The target is a restriction system protein from Alphaproteobacteria, possibly a single domain of it, and the binder is an antibody Fv.

Target sequence: MAIRDVQTLMLPVLREAAADEVRIGDVVERLTNNFHLTSEERSHLLPSGRQTTFANRVHWAKSYLGKAGIVELTRRAHFRITARGREVLAQPPDRIDIKYLTRFPEF

Starting heavy and light chains: VH: QVQLLESGGGLVQPGGSLRLSCAASGFTFSSYDMSWVRQAPGKGLEWVSGIFTEGDDIYYADSVKGRFTISRDNSKNTLYLQMNSLRAEDTAVYYCARDLEPDGLGLVLAYWGQGTLVTVSS VL: QSVLTQPPSASGTPGQRVTISCSGSSSDSDGLLISWYQQLPGTAPKLLIYKNDKRPSGVPDRFSGSKSGTSASLAISGLQSEDEADYYCSAFDFNKHVSVFGGGTKLTVL

Predicted structure:
Amino acid sequence: MAIRDVQTLMLPVLREAAADEVRIGDVVERLTNNFHLTSEERSHLLPSGRQTTFANRVHWAKSYLGKAGIVELTRRAHFRITARGREVLAQPPDRIDIKYLTRFPEF
Amino acid sequence: QVQLLESGGGLVQPGGSLRLSCAASGFTFSSYDMSWVRQAPGKGLEWVSGIFTEGDDIYYADSVKGRFTISRDNSKNTLYLQMNSLRAEDTAVYYCARDLEPDGLGLVLAYWGQGTLVTVSS
Amino acid sequence: QSVLTQPPSASGTPGQRVTISCSGSSSDSDGLLISWYQQLPGTAPKLLIYKNDKRPSGVPDRFSGSKSGTSASLAISGLQSEDEADYYCSAFDFNKHVSVFGGGTKLTVL
Repeated sequence: MAIRDVQTLMLPVLREAAADEVRIGDVVERLTNNFHLTSEERSHLLPSGRQTTFANRVHWAKSYLGKAGIVELTRRAHFRITARGREVLAQPPDRIDIKYLTRFPEF
Repeated sequence: QVQLLESGGGLVQPGGSLRLSCAASGFTFSSYDMSWVRQAPGKGLEWVSGIFTEGDDIYYADSVKGRFTISRDNSKNTLYLQMNSLRAEDTAVYYCARDLEPDGLGLVLAYWGQGTLVTVSS
Repeated sequence: QSVLTQPPSASGTPGQRVTISCSGSSSDSDGLLISWYQQLPGTAPKLLIYKNDKRPSGVPDRFSGSKSGTSASLAISGLQSEDEADYYCSAFDFNKHVSVFGGGTKLTVL
């Protein structure tokens, strides 16, 4: 499924953080609804059983954006867009993927 | 100096269990992602499992899922691999490896221990 | 599942330039970041190249990496007898968070 790919989730996650500080759990919930995930997709777990596959991929999308300096952690489970992130959104690529992130030296 | 020292290898029968340890020193252990990589005699490298500093994220190669458990104790600077339901194909030298950078979100294995041999044989 | 294919062997004479290839077969191979490892006989692997073309401190500049599309290469210029080793490429799957290694290439220095 295309929407479970971390590399298709980075731009959506960045957009969720554009206006204000956000909590990662709220981002997961909003993107689950926005992408109209099926009951199976919503409930599909990682092998550990501790986390859904979609939530895990949203978490990693946020982490890669953070490594690239596009978002920053503010407090536990919360993050916000940086000045670099706003520049990305001013001229966004079709998707933010790992290849795109390599343009930033922090990544 | 970064040092990684594996221990706990040995001879075990199929179906048995073994726990490997990797003692780490020379760096802030809790800041780095860690992996186990194995190499069967005369064969290539196979990544086995990784544990990331971000959250409680733990991942396994398909060949070991459900049988092996990676864990870490940051207070003891030690990485562990609990191996259950061992099979002959698990016979290998097991290496402990550390990621290149703190906050490194890919696994670039810059530092390796000397390895510990696990032999699974009847 | 990502598969990285390497030739099983390569050879060269001292002073020569040799290349070792690493090809991905999955649809995601174009975006992979490739690392290269050297394993001397009886020792643990050593990182030579990461993120396709970067050298960690202490690796001589006669080792270089490149990637074009789904194919990566390790080049060794000025080949020396101590370069006789096994060489592995590796990639990290950014969706599944697992690593894979190529099958390895045994380099013989004639």

The site is mostly helical, including the target's Trp60, Tyr64, Lys67 and Ile98, with loops contributing Asp5, Gln51 and Phe107. Numbering runs sequentially along each chain; antibody residues are marked heavy or light, and all others are the target's. Every structure and outcome here is a model's prediction, untested by experiment.

What happens when heavy leucine 105, which packs against Ser63, Tyr64 and Lys67, becomes tyrosine? Predicted binding is about the same, so the starting design remains the current lead. The ring trades Ser63 for Phe107, a gain perhaps offset by the loss of heavy Glu101's salt bridge to Lys67.

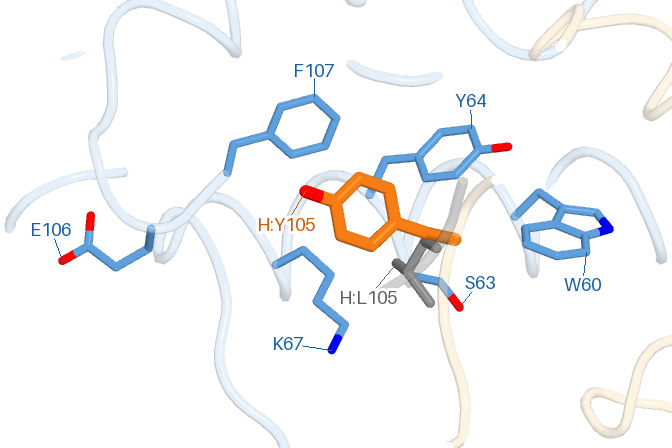
Heavy leucine 105 to tyrosine, with the old side chain gray, the new one orange, and target residues including Tyr64, Lys67 and Phe107 blue. Throughout, dashed lines are the polar contacts of just the one model drawn; a bond that most other predictions lack is treated as absent in the text.

How about heavy tyrosine 59 to isoleucine, where the tyrosine hydrogen-bonds to Asn56 and Trp60? This variant is predicted to bind worse. Shorter and lacking a hydroxyl, isoleucine makes no lasting contact, and heavy Asp57 also loses its bond to Trp60.

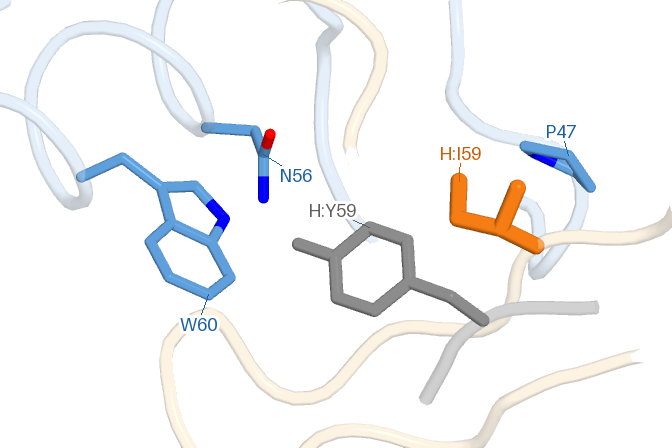
Heavy tyrosine 59 to isoleucine, with Asn56 and Trp60.

Light Asp30 forms a salt bridge with Lys99, and light Leu33 rests on Ile98. What follows from aspartate 30 to glutamine together with leucine 33 to serine? The pair is predicted to bind worse. Both positions lose contact, although light Leu32 takes over at Ile98. The missing charge, the missing hydrophobic bulk or both could be responsible.

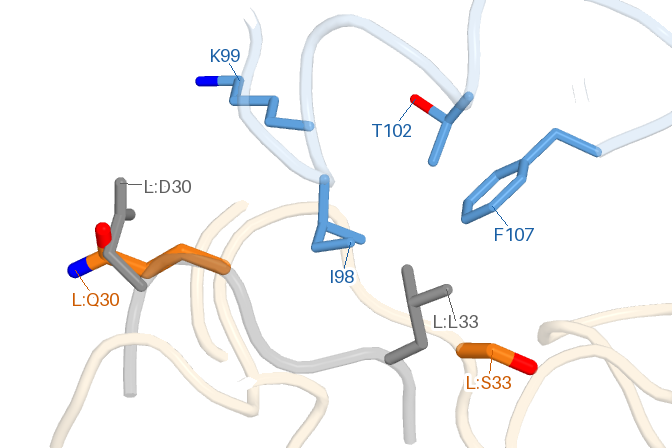
Light aspartate 30 to glutamine and leucine 33 to serine, with Ile98 and Lys99.

Heavy Asp57 and Tyr59 both hydrogen-bond to Trp60. What if aspartate 57 goes to methionine and tyrosine 59 to leucine? The model expects worse binding. Both new side chains pack on Trp60, but their predecessors' hydrogen bonds are gone, as are heavy Glu54's links to Lys62 and Ser63. Nonpolar contact seems a poor substitute here.

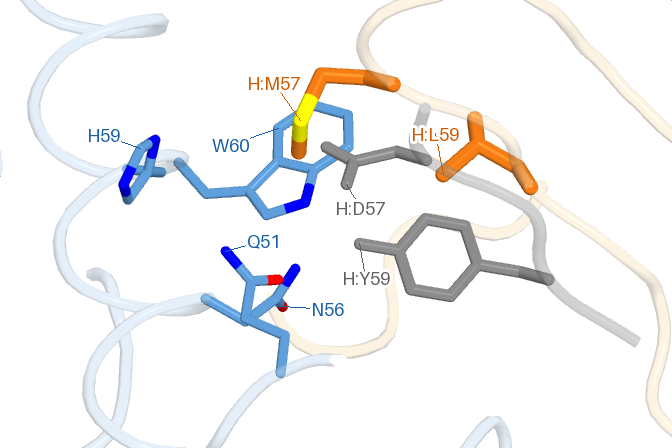
Heavy aspartate 57 to methionine and tyrosine 59 to leucine, with Asn56, His59 and Trp60.

Heavy Phe52 also lies against Trp60. How does phenylalanine 52 to threonine fare? It is predicted to bind worse. Threonine falls short of the target, and heavy Glu54 and Asp57 lose their polar contacts, suggesting that the ring helps seat the whole loop.

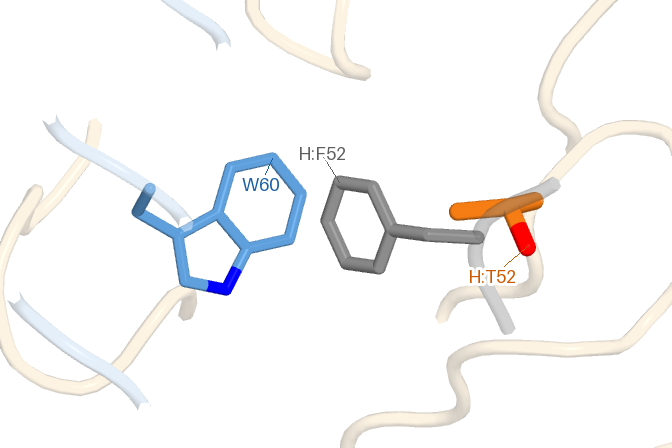
Heavy phenylalanine 52 to threonine, with Trp60.

Light Asn95 hydrogen-bonds to Asp5 and the backbone of Val6. What does asparagine 95 to aspartate do? It is predicted to bind better and becomes the current lead. Aspartate keeps the Val6 bond and adds bonds to Gln7's backbone and side chain. Exposed backbone NH groups at the start of a helix welcome a negative charge, which probably outweighs repulsion from Asp5 and the hydrogen bonds lost by heavy Glu54 and Asp57.

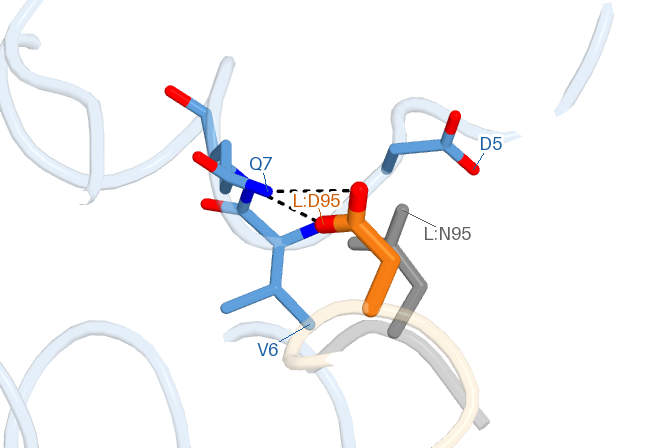
Light asparagine 95 to aspartate, with Asp5, Val6 and Gln7.

What of heavy leucine 105 to proline, at the position touching Ser63, Tyr64 and Lys67? Predicted binding hardly changes, and the lead stays. Proline touches only Phe107, while heavy Glu54 regains its bond to Ser63. This position appears to accept quite different shapes.

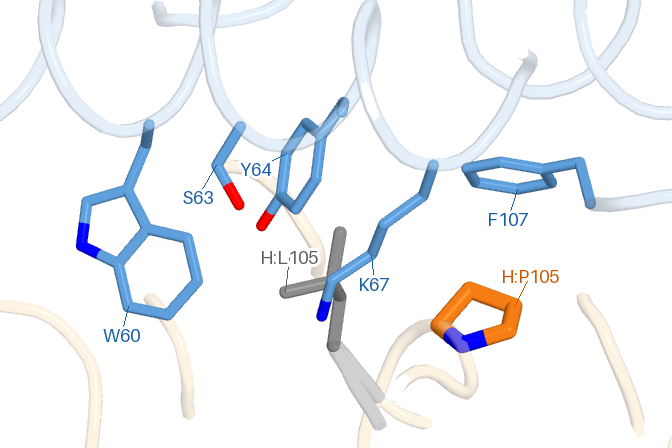
Heavy leucine 105 to proline, with Ser63, Tyr64, Lys67 and Phe107.

In the current lead, heavy Asp57 hydrogen-bonds to Asn56 and packs on Trp60. What does aspartate 57 to methionine do alone? The variant is predicted to bind worse. Methionine packs on His59 and Trp60 but gives up the Asn56 bond, and heavy Tyr59's bond to Trp60 and heavy Asp56's salt bridge to Arg50 disappear. The longer, nonpolar chain may disturb this network.

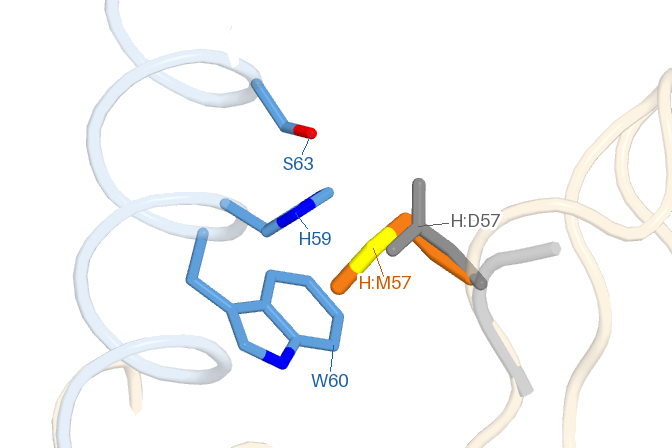
Heavy aspartate 57 to methionine, with His59, Trp60 and Ser63, and the old binder laid onto the new pose.

Light Asp95 bonds to Val6 and Gln7, while light His97 packs on Trp60 and bonds to Tyr64. What if aspartate 95 returns to asparagine and histidine 97 becomes tyrosine? Far worse binding is predicted. The asparagine only grazes Asp5, and the tyrosine keeps Trp60 but loses the Tyr64 bond. Both losses may contribute.

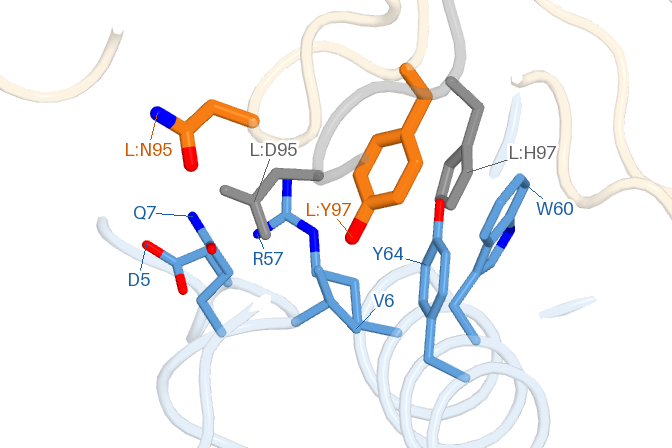
Light aspartate 95 to asparagine and histidine 97 to tyrosine, with Asp5, Gln7, Trp60 and Tyr64.

How does heavy aspartate 57 to threonine affect the spot beside Asn56 and Trp60? It is predicted to bind worse. Threonine packs on Trp60 but, despite its hydroxyl, misses Asn56. The same neighboring bonds vanish as with methionine, suggesting a shared cause.

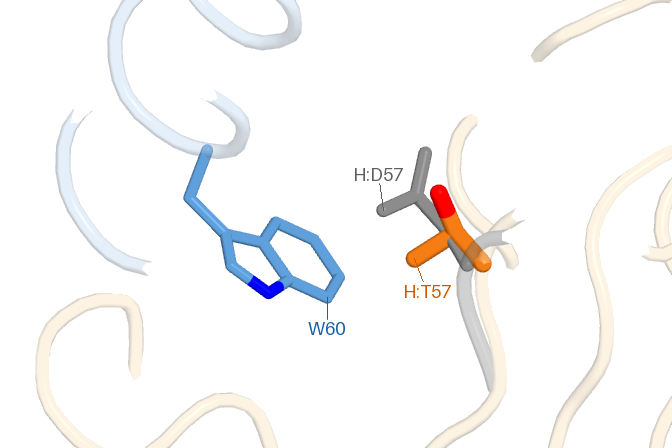
Heavy aspartate 57 to threonine, with Trp60, and the old binder laid onto the new pose.

And light aspartate 95 to serine, at the contact with Asp5, Val6 and Gln7? This variant is predicted to bind far worse. Serine bonds only to Asp5. Since removing the like-charge pairing does not compensate, aspartate's hold on the helix backbone probably matters more.

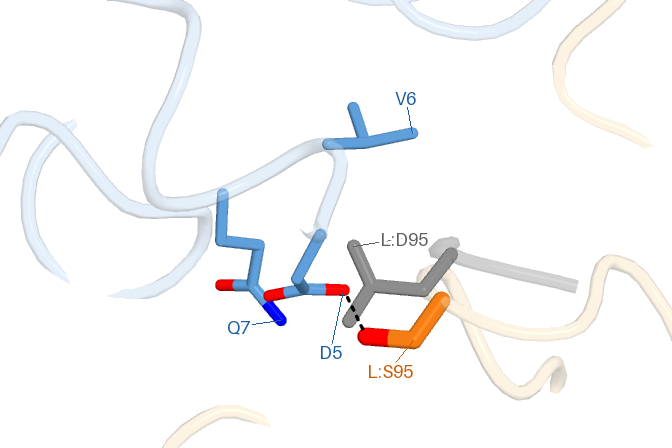
Light aspartate 95 to serine, with Asp5, Val6 and Gln7.

Neither heavy Asp33 nor heavy Gly55 steadily touches the target. What comes of aspartate 33 to serine with glycine 55 to leucine? The variant is predicted to bind better, and both mutations enter the current lead. The serine makes no contact, but the leucine packs on His59. Heavy Glu54 now engages Trp60 and Ser63, and heavy Asp57 bonds to Trp60 again, though the Arg50 salt bridge goes. Added packing is a plausible cause, but neither mutation is tested alone.

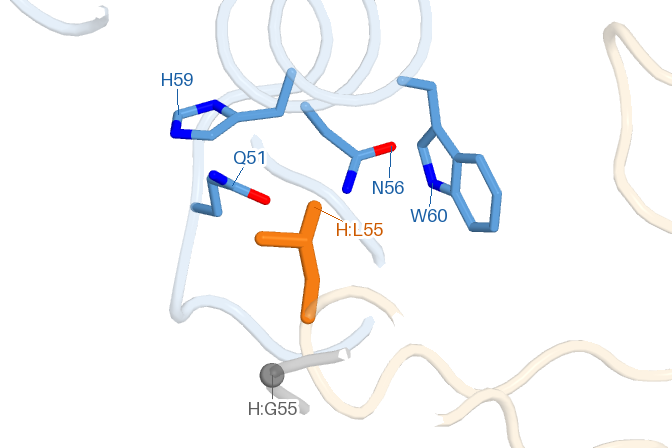
Heavy glycine 55 to leucine, with Asn56, His59 and Trp60.

With heavy Asp57 now bonded to both Asn56 and Trp60, what does aspartate 57 to serine do? Predicted binding is roughly unchanged, and the lead keeps aspartate. Serine retains the Asn56 bond that methionine and threonine lacked in the earlier lead, so that bond may count for more than the charge.

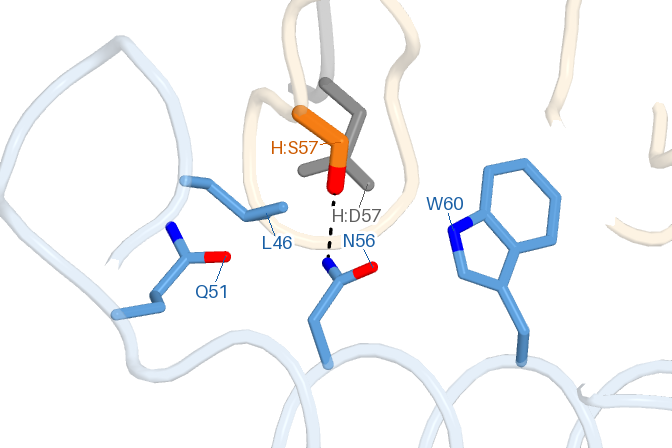
Heavy aspartate 57 to serine, with Asn56 and Trp60.

Heavy Phe52 packs on Trp60, alongside heavy Asp57's hydrogen bonds. What about phenylalanine 52 to leucine plus aspartate 57 to threonine? The combination is predicted to bind worse. Leucine still reaches Trp60, but threonine only brushes Asn56 and Trp60, and heavy Glu101 loses its salt bridge. Threonine's earlier result makes it a suspect, leaving leucine's effect uncertain.

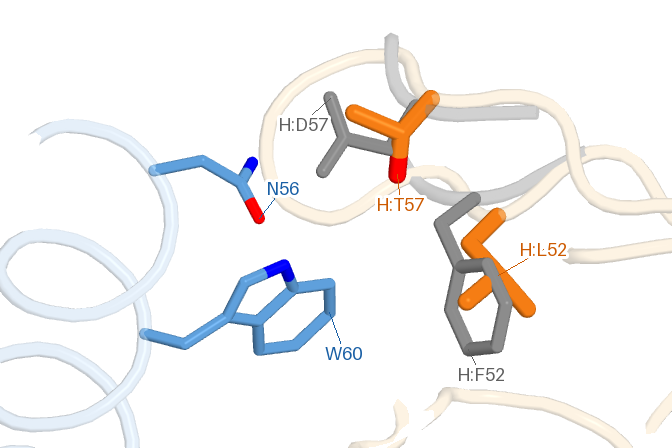
Heavy phenylalanine 52 to leucine and aspartate 57 to threonine, with Asn56 and Trp60.

Light Phe92 just grazes Tyr64, while light Asp95 holds Val6 and Gln7. What results from phenylalanine 92 to tyrosine with aspartate 95 to serine? The prediction is worse binding. Tyrosine adds no real contact, and serine bonds to Asp5 and Gln7 but loses the backbone bonds, the likely cost given serine's earlier result alone.

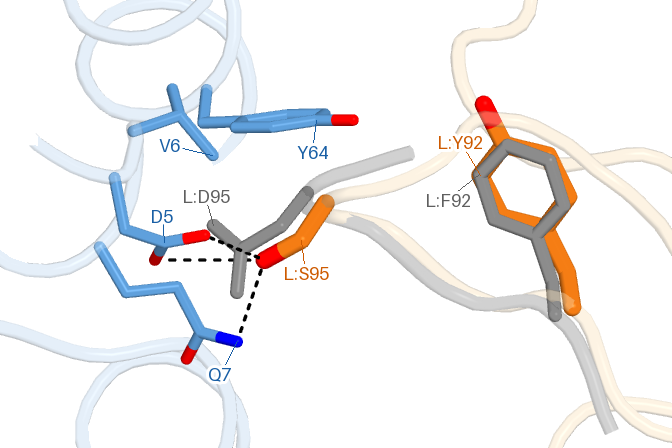
Light phenylalanine 92 to tyrosine and aspartate 95 to serine, with Asp5, Val6, Gln7 and Tyr64.

Heavy Asp103 has no stable contact with the target. What does aspartate 103 to lysine do? It is predicted to bind better and becomes the current lead. Lysine makes no steady contact either, so the contacts do not explain the gain.

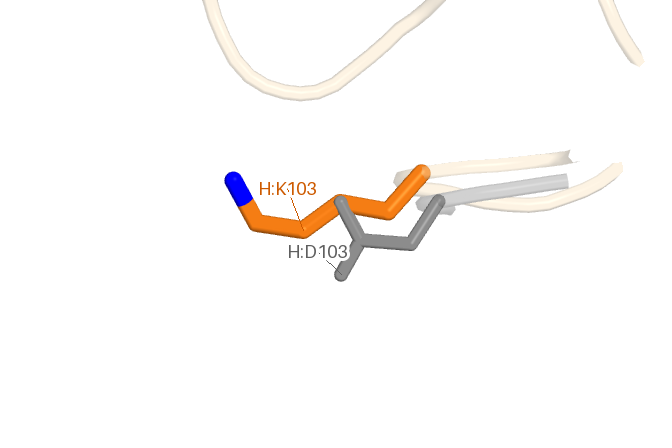
Heavy aspartate 103 to lysine, with no target residue close enough to draw.

The best design overall carries light asparagine 95 to aspartate and three heavy mutations: aspartate 33 to serine, glycine 55 to leucine and aspartate 103 to lysine. It is predicted to bind far better than the start, with a confidently modelled interface.

Final sequences: VH: QVQLLESGGGLVQPGGSLRLSCAASGFTFSSYSMSWVRQAPGKGLEWVSGIFTELDDIYYADSVKGRFTISRDNSKNTLYLQMNSLRAEDTAVYYCARDLEPKGLGLVLAYWGQGTLVTVSS VL: QSVLTQPPSASGTPGQRVTISCSGSSSDSDGLLISWYQQLPGTAPKLLIYKNDKRPSGVPDRFSGSKSGTSASLAISGLQSEDEADYYCSAFDFDKHVSVFGGGTKLTVL

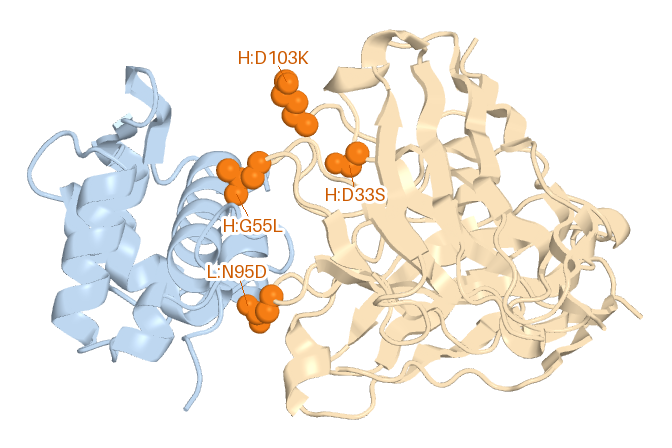
The final complex, target pale blue and binder pale orange, with side chains that differ from the start as orange spheres.

For this target, the predictions favor surrounding Trp60 with both packing and hydrogen bonds: a bulky hydrophobic residue at heavy 52, tyrosine at heavy 59, and aspartate or serine at heavy 57 to reach Asn56. They favor aspartate at light 95, against the backbone of Val6 and Gln7, despite the nearby Asp5. Heavy Leu55 on His59, paired with heavy Ser33, is also favored, as is heavy Lys103, while heavy 105 is tolerant.

Less firmly, they support keeping light His97 at Tyr64, light Asp30 opposite Lys99 and light Leu33 on Ile98, each changed only alongside another mutation. Light Phe94 on Tyr64, Ile98 and Phe107 and heavy Glu101 at Lys67 also carry the modelled interface, but are never varied. The predictions disfavor threonine at heavy 52, methionine or threonine at heavy 57, aliphatic replacements at heavy 59, and neutral asparagine or serine at light 95.